The binder covers a patch of helices and loops on a bacterial anti-sigma factor antagonist, where hydrophobic side chains lie among polar and charged ones. All structures and outcomes here are computed, and none is measured.

Target: MKVTTRQVDGVTILDLSGRITLGEGSVQLRDAVRDLLAKGQKQILLNLGDVNYIDSSGIGELVSAFTTVHNQGGDLKLLNLTKKVHDLLQITKLYTVFDIKDDEASAIASFAR

Starting antibody Fv: VH: QVQLQESGPGLVKPSETLSLTCTVSGFSLRRFDIHWVRQAPGKGLEWLGVIDYDGGVYYNTPFTSRLTISVDTSKNQFSLKLSSVTAADTAVYYCAREQQLGLEHWGQGTLVTVSS VL: EIVLTQSPDFQSVTPKEKVTITCRASQSVFYFVHWYQQKPDQSPKLLIKHTTQRASGIPSRFSGSGSGTDFTLTINSLEAEDAATYYCQQNFAGSFTFGQGTKLEIK

Computed backbone of the complex, before any changes:
Amino acid sequence: MKVTTRQVDGVTILDLSGRITLGEGSVQLRDAVRDLLAKGQKQILLNLGDVNYIDSSGIGELVSAFTTVHNQGGDLKLLNLTKKVHDLLQITKLYTVFDIKDDEASAIASFAR
Amino acid sequence: QVQLQESGPGLVKPSETLSLTCTVSGFSLRRFDIHWVRQAPGKGLEWLGVIDYDGGVYYNTPFTSRLTISVDTSKNQFSLKLSSVTAADTAVYYCAREQQLGLEHWGQGTLVTVSS
Amino acid sequence: EIVLTQSPDFQSVTPKEKVTITCRASQSVFYFVHWYQQKPDQSPKLLIKHTTQRASGIPSRFSGSGSGTDFTLTINSLEAEDAATYYCQQNFAGSFTFGQGTKLEIK
Repeated sequence: MKVTTRQVDGVTILDLSGRITLGEGSVQLRDAVRDLLAKGQKQILLNLGDVNYIDSSGIGELVSAFTTVHNQGGDLKLLNLTKKVHDLLQITKLYTVFDIKDDEASAIASFAR
Repeated sequence: QVQLQESGPGLVKPSETLSLTCTVSGFSLRRFDIHWVRQAPGKGLEWLGVIDYDGGVYYNTPFTSRLTISVDTSKNQFSLKLSSVTAADTAVYYCAREQQLGLEHWGQGTLVTVSS
Repeated sequence: EIVLTQSPDFQSVTPKEKVTITCRASQSVFYFVHWYQQKPDQSPKLLIKHTTQRASGIPSRFSGSGSGTDFTLTINSLEAEDAATYYCQQNFAGSFTFGQGTKLEIK
């Protein structure tokens, strides 16, 4: 999985590309979020627009990342779900657990509320 | 249509390396993970590890020093090697495909007996 | 390490009865629990995925429930062909473990 980082208006955006699976993909997601939290970045937007596959381990890492950020007083939101990720969140009954956005500008603005 | 088939030596001597293959067909390897699971005679299921299409692996902790899982995408084959085997490694070995949730497709399994 | 403990280890039951098997995780696994059936000399077969969802072709007498650390497989009118060993399995956050199994026999 490829990870790139952007900062816009106090929001840290992780652009994820490829697969979030057991092993490298799940570990990269975990490490990226932990690194941001260690740097004091607690307003995190995960751009999933180029994530075309996620397994049960990857879903577990999304939940773990959400929980970890929230427990430290931050906010983690998801942006641009692909159909496969959207359908998996529906079947796992996790779609309503996350704050899911489909527009980057409105997603960034939502952190100010 | 989805098929997984394990093959291996049947009998392995103690201290040697157990080598297995899992030949797969009927699906695109890029979208699925392959798991290895074993079952000692009369015992429960024991998860060994998983590999994805890109060769990313994750091993169950007790096996990290002895286990190697690999993929040859040109042959649609996944391989397992377990070094320094003992009688405790006697089991039926399965490969299984994870689609989204759970292991939906399993091979028939292959028995490996570790005996002098 | 997440340990799954099933209860009971063994149960002898009469056809048509309701059977309940429990699976307890040593820490929360959210909803990432799956159930398998294994008949003698056969590969395991996925019954229930993600706590409640029947796999393709699984009869409606099988159902699952639970969350967090406590999960249940229910067979609502046991049939003779349901004599098997049942396993729970979790795969939360890069961890992958099976319960020890529950063997059902038919009286």

Numbering runs sequentially along each chain. Binder residues are marked VH or VL, and unmarked residues are the target's. Each design is compared with the parent sequence, the best so far.

VH Tyr58 rests against Leu22, VL Thr52 grazes Lys93, and VL Asn91 hydrogen-bonds to Ser56. What would you expect with arginine, aspartate and leucine in their respective places?

Prediction: Expect much stronger binding; this becomes the parent sequence. VL Asp52 forms a salt bridge with Lys93, VL Leu91 lies against Ser56, and VH Arg58 only brushes Leu22. The pose shifts, breaking the salt bridge between VH Asp33 and Arg19. The new charge pair plausibly helps, but no substitution can be credited alone.

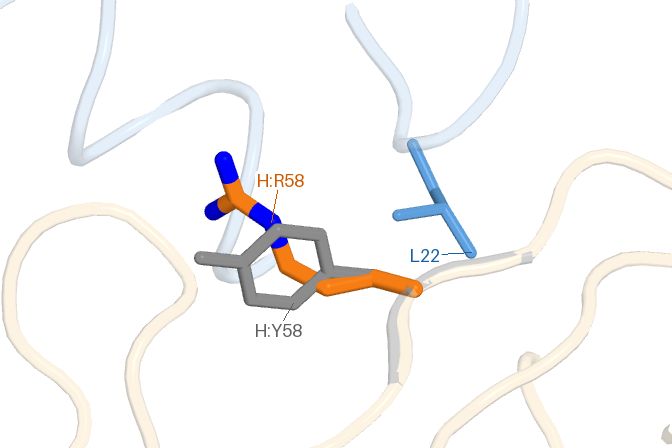
Arginine (orange) in place of VH Tyr58 (gray, overlaid on the new pose), beside the target's Leu22 (blue). Dashes in these pictures mark polar contacts in a single prediction; the text counts only contacts that most of the models share.

VH Asp52 touches Leu22 and hydrogen-bonds to the Gly23 backbone, VL Tyr31 meets Lys93, and VL Phe92 meets Val63. Would you keep a design with phenylalanine in place of the first two and lysine in place of the third?

Prediction: Drop it; modelled binding suffers greatly. No reliable pose emerges, so blaming the loss of aspartate's hydrogen bond is only a guess.

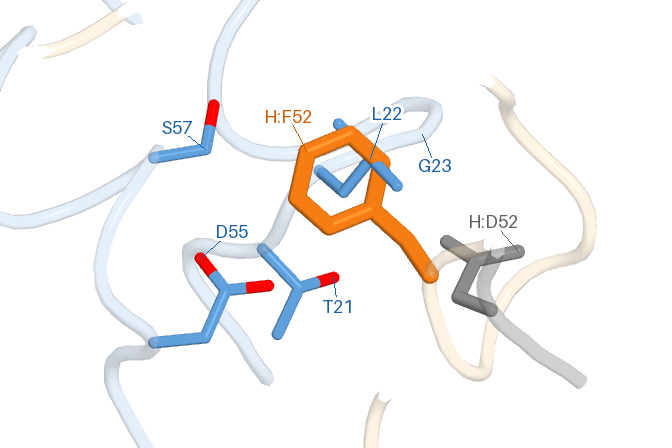
Phenylalanine in place of VH Asp52, overlaid on the parent pose near Thr21, Leu22 and Gly23.

Claim: leucine in place of VL Phe92, which contacts Val63 from CDR-L3, leaves binding about equal. True or false?

Prediction: True, about equal. Leucine also reaches Val63, suggesting that the ring is dispensable. The parent sequence stays.

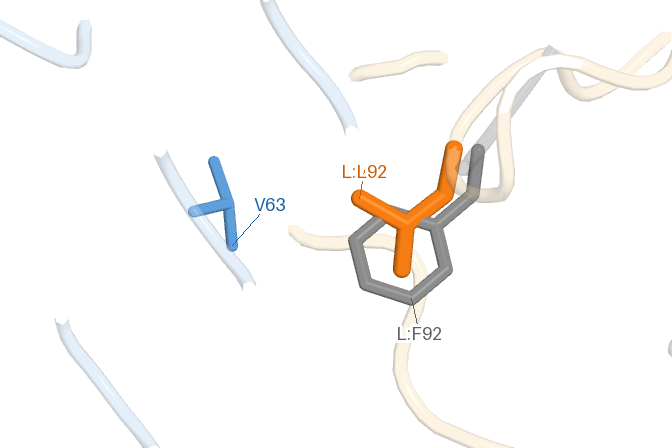
Leucine in place of VL Phe92, beside Val63.

VH Leu101, in CDR-H3, nestles among Asp55, Ser56, Ile59 and Leu88. What would you expect from valine in its place?

Prediction: Expect roughly unchanged binding, so leucine stays. The shorter valine retains only Ser56, so the longer reach apparently adds little.

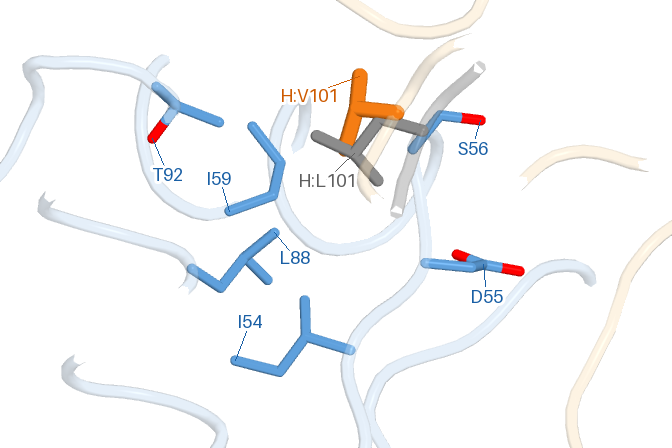
Valine in place of VH Leu101, near Ser56, Ile59 and Leu88.

VL Gln53, in CDR-L2, leans on Ile91. Would you keep tyrosine in its place or drop it?

Prediction: Keep it; computed binding improves, making this the parent sequence. Tyrosine also meets Ile91, and its ring probably suits that hydrophobic side chain better than an amide does. Elsewhere, VH Asp54 gains a salt bridge with Arg19, and VL Phe30 moves from Val63 to Lys93 and Leu94.

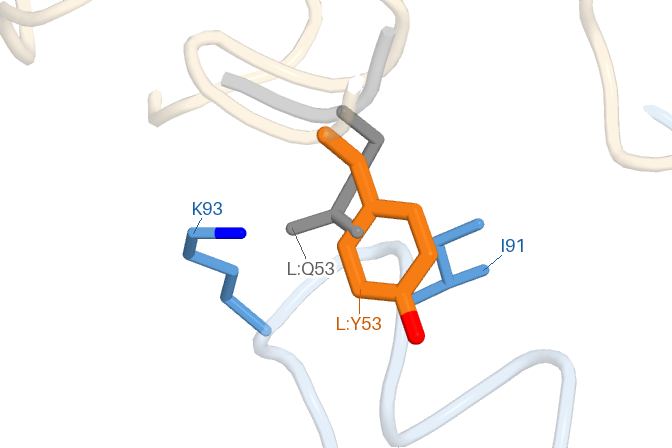
Tyrosine in place of VL Gln53, near Ile91 and Lys93.

VH Phe32 grazes the target's Tyr53, VL Tyr31 contacts Lys93, and VL Phe96 contacts Ser56. Claim: leucine, phenylalanine and histidine in their respective places leave binding about equal. True or false?

Prediction: False; the design is predicted to bind worse. VL Phe31 holds Lys93, but VH Leu32 has no lasting contact and VL His96 only skims Ser56. VH Arg31 also loses its backbone hydrogen bond to Tyr53. Any of these losses might contribute.

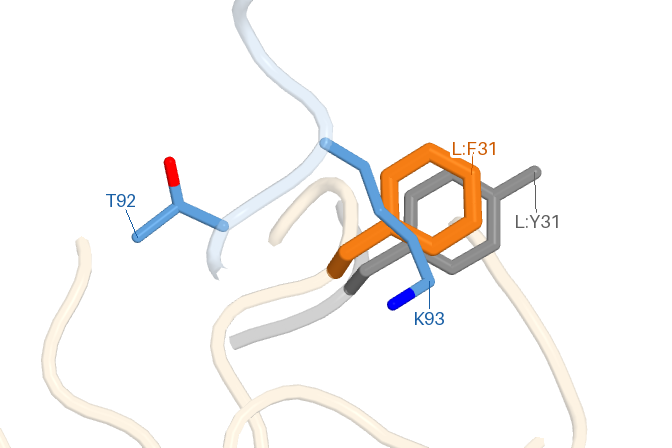
Phenylalanine in place of VL Tyr31, near Thr92 and Lys93.

VH Leu101 now touches Ser56, Ile59 and Leu88. What would you expect from phenylalanine in its place?

Prediction: Expect much weaker binding. The ring adds contacts with Asp55 and Thr92, but VH Glu98 loses its hydrogen bond to the Ser56 backbone. The extra bulk may disturb neighbouring polar contacts.

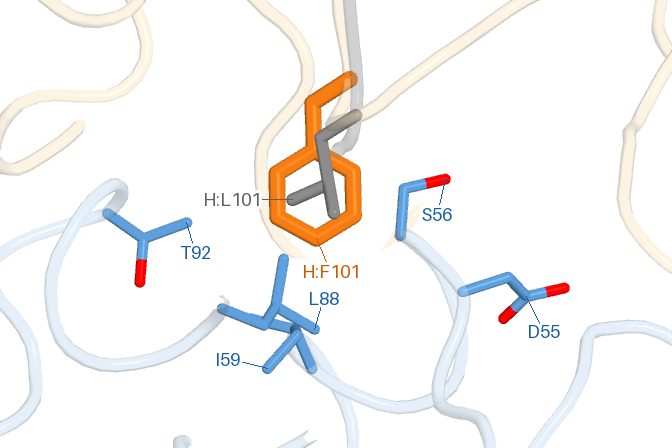
Phenylalanine in place of VH Leu101, near Asp55, Ser56 and Thr92.

VH Arg31 makes a backbone hydrogen bond to the target's Tyr53 and lies near Lys84, while VH Phe32 grazes that tyrosine. VL His50 touches Ile91 and Thr92 and makes a backbone hydrogen bond to Lys93. Would you keep valine, isoleucine and serine in their respective places?

Prediction: Keep them; modelled binding improves, and this becomes the parent sequence. VH Val31 settles against Tyr53, which VH Ile32 brushes. VL Ser50 retains Ile91 and the Lys93 bond, while VL Phe32 picks up Thr92. Removing a positive charge near Lys84 might help, though the three effects cannot be separated.

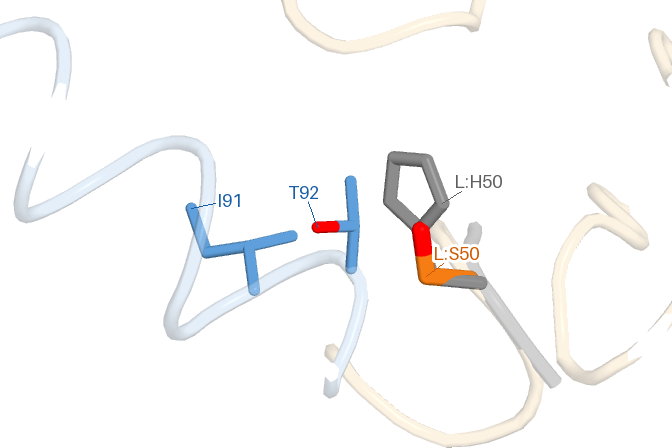
Serine in place of VL His50, near Ile91 and Thr92.

VL Phe32 contacts Ile59, Thr92 and Leu94, VL Tyr53 covers Ile91, and VL Ala93 has no steady partner. Claim: leucine, glutamate and phenylalanine in their respective places leave binding about equal. True or false?

Prediction: False; computed binding is far worse. VL Leu32 keeps only Thr92 and VL Glu53 leaves Ile91, although VL Phe93 finds Val63. Stripping two rings from this largely hydrophobic surface is the likely cost.

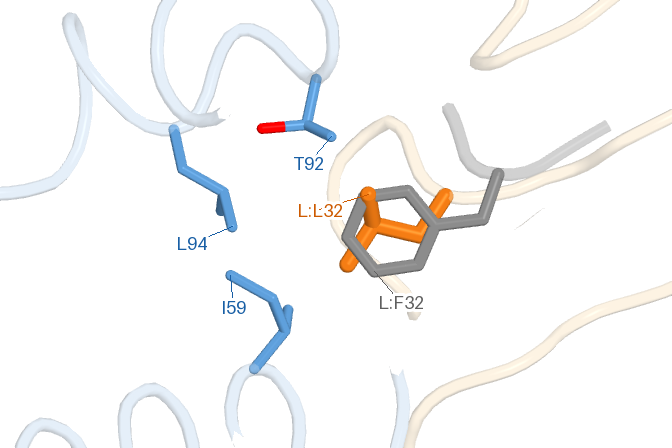
Leucine in place of VL Phe32, near Ile59, Thr92 and Leu94.

VH Gly56 skims Leu22 and Gly23, VL Tyr31 meets Lys93, and VL Ala93 lacks a lasting contact. What would you expect with aspartate, histidine and phenylalanine in their respective places?

Prediction: Expect weaker binding. VH Asp56 presses on Leu22 and Gly23, VL His31 keeps Lys93, and VL Phe93 reaches Gly60 and Ser64. However, VH Asp52 loses its hydrogen bonds to the loop from Thr21 to Gly23, which may outweigh the added packing.

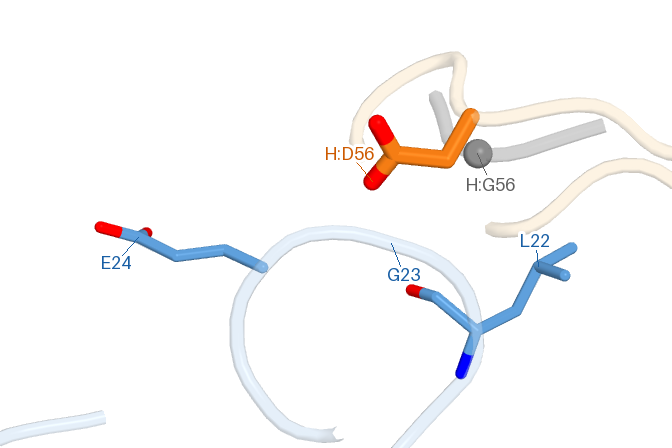
Aspartate in place of VH Gly56, near Leu22, Gly23 and Glu24.

In the current parent sequence, VH Leu101 touches Ser56, Ile59 and Thr92. Would you keep phenylalanine in its place in this setting?

Prediction: Drop it; predicted binding suffers. The ring adds Leu88, but VL Phe30 loses Val97 and VL Phe32 loses Ile59, again suggesting crowding.

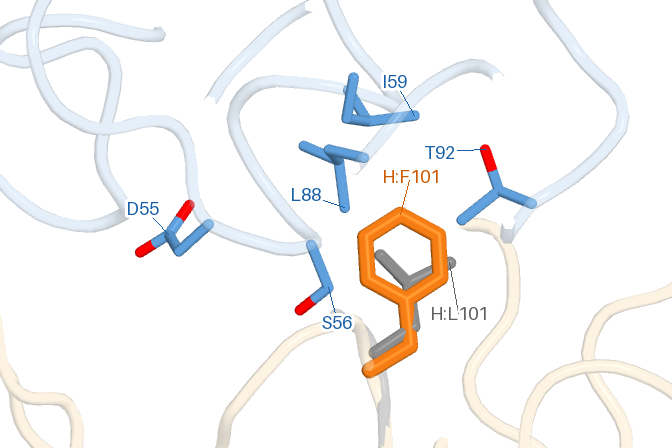
Phenylalanine in place of VH Leu101, near Ile59, Leu88 and Thr92.

Claim: isoleucine in place of VL Val29, a CDR-L1 residue without steady target contact, leaves binding about equal. True or false?

Prediction: True, and valine stays. Isoleucine finds no partner either, which probably explains the tolerance, although VL Phe32 slips off Ile59.

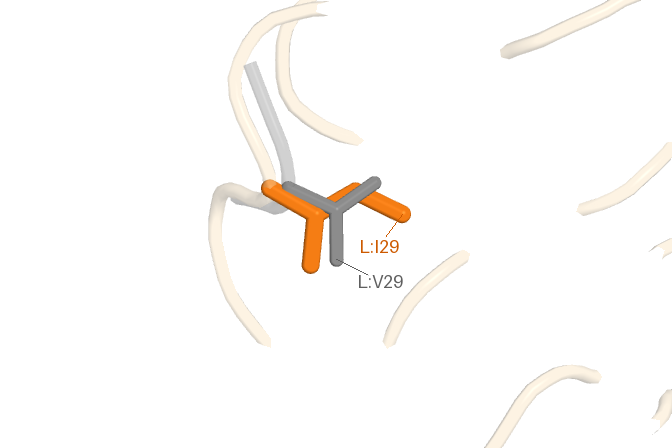
Isoleucine in place of VL Val29, with no target residue close enough to draw.

VH Val57, in CDR-H2, just brushes Leu22. What would you expect from threonine in its place?

Prediction: Expect roughly unchanged binding, leaving the parent sequence as it is. The similarly sized threonine grazes Leu22 too, presumably too lightly for its polarity to matter.

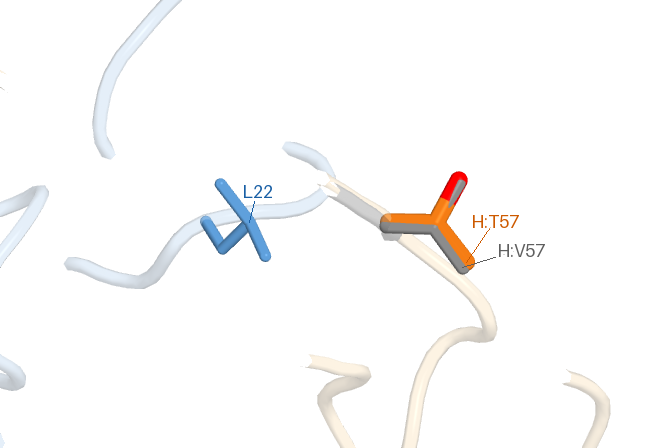
Threonine in place of VH Val57, beside Leu22.

VH Val31, in CDR-H1, lies against the target's Tyr53. Would you keep aspartate in its place or drop it?

Prediction: Either way; modelled binding hardly shifts, and valine stays. Aspartate keeps that contact and forms a salt bridge with Lys84, while VL Phe30 loses Lys93. The bridge may only repay the cost of drawing its charges away from water.

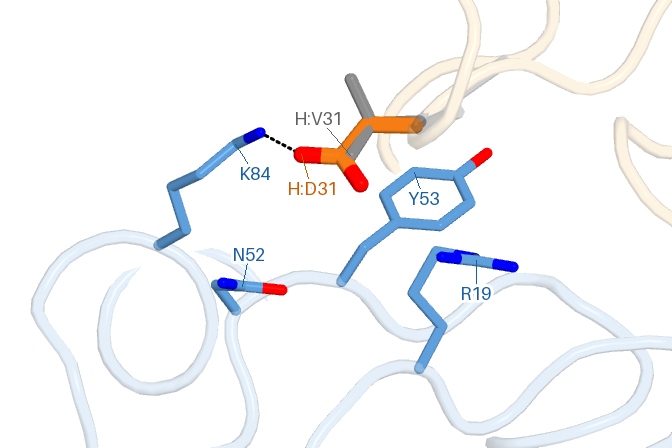
Aspartate in place of VH Val31, near Tyr53 and Lys84.

VL Phe30, in CDR-L1, spans Lys93, Leu94 and Val97. Claim: threonine in its place leaves binding about equal. True or false?

Prediction: False; expect worse binding. Threonine makes no lasting contact and is probably too short and polar for this patch. New contacts with Ile91 from VH Gln100 and VL Ser50 do not appear to compensate.

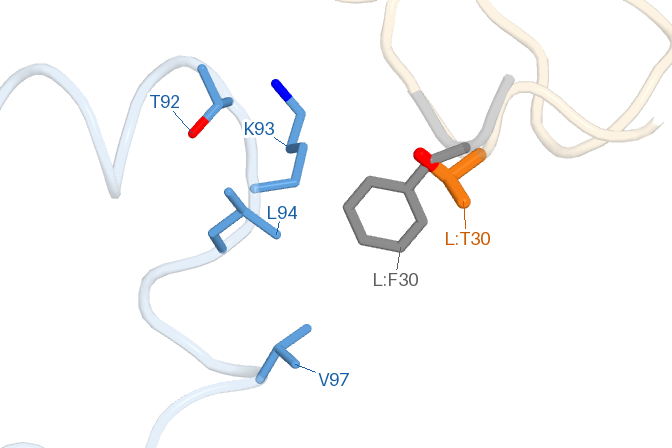
Threonine in place of VL Phe30, near Lys93, Leu94 and Val97.

What would you expect from tyrosine in place of VH Leu101, which sits against Ser56, Ile59 and Thr92?

Prediction: Expect weaker binding. Tyrosine keeps those partners, but VH Asp52 loses its hydrogen bond to the Leu22 backbone and VH Gln100 leaves Leu88. Like phenylalanine, it seems to fit only by unsettling other contacts.

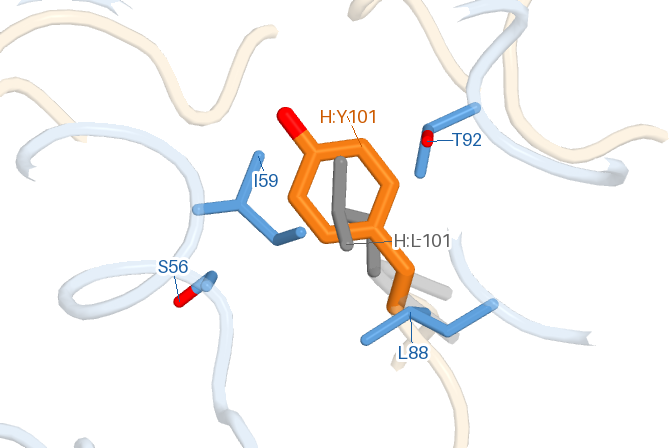
Tyrosine in place of VH Leu101, near Ser56, Ile59, Leu88 and Thr92.

The best design carries VH Val31, VH Ile32, VH Arg58, VL Ser50, VL Asp52, VL Tyr53 and VL Leu91. Its interface is confidently modelled, and it is predicted to bind far better than the start.

Final sequence: VH: QVQLQESGPGLVKPSETLSLTCTVSGFSLRVIDIHWVRQAPGKGLEWLGVIDYDGGVRYNTPFTSRLTISVDTSKNQFSLKLSSVTAADTAVYYCAREQQLGLEHWGQGTLVTVSS VL: EIVLTQSPDFQSVTPKEKVTITCRASQSVFYFVHWYQQKPDQSPKLLIKSTDYRASGIPSRFSGSGSGTDFTLTINSLEAEDAATYYCQQLFAGSFTFGQGTKLEIK

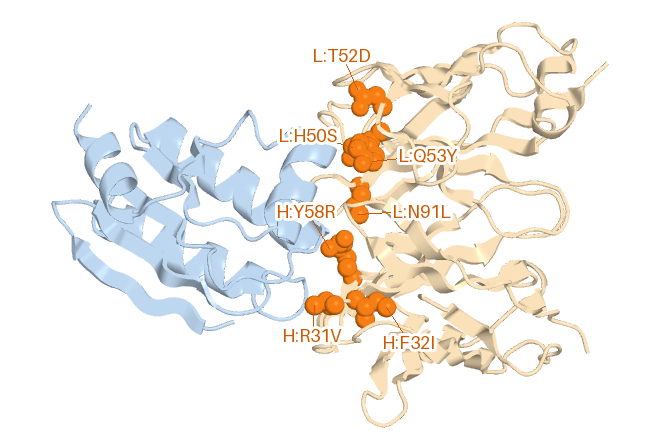
The final complex, with the target pale blue, the binder pale orange and substituted side chains as orange spheres.

The predictions favor aromatic cover for the surface around Ile59, Ile91, Leu94 and Val97. Single substitutions support VL Phe30 and VL Tyr53, while support for VL Phe32 comes from a combined change. They also appear to favor acidic side chains with specific partners: VL Asp52 with Lys93, VH Asp52 with the loop from Thr21 to Gly23, and VH Glu98 with Ser56, though none is tested alone.

At VH position 101, the predictions favor leucine or valine over an aromatic ring, even one that touches more of the target. VH position 31 accepts valine or aspartate, and conservative substitutions at VH 57, VL 29 and VL 92 change little. The changes to avoid are those that strip the VL rings from the hydrophobic patch or gain packing at the expense of existing hydrogen bonds.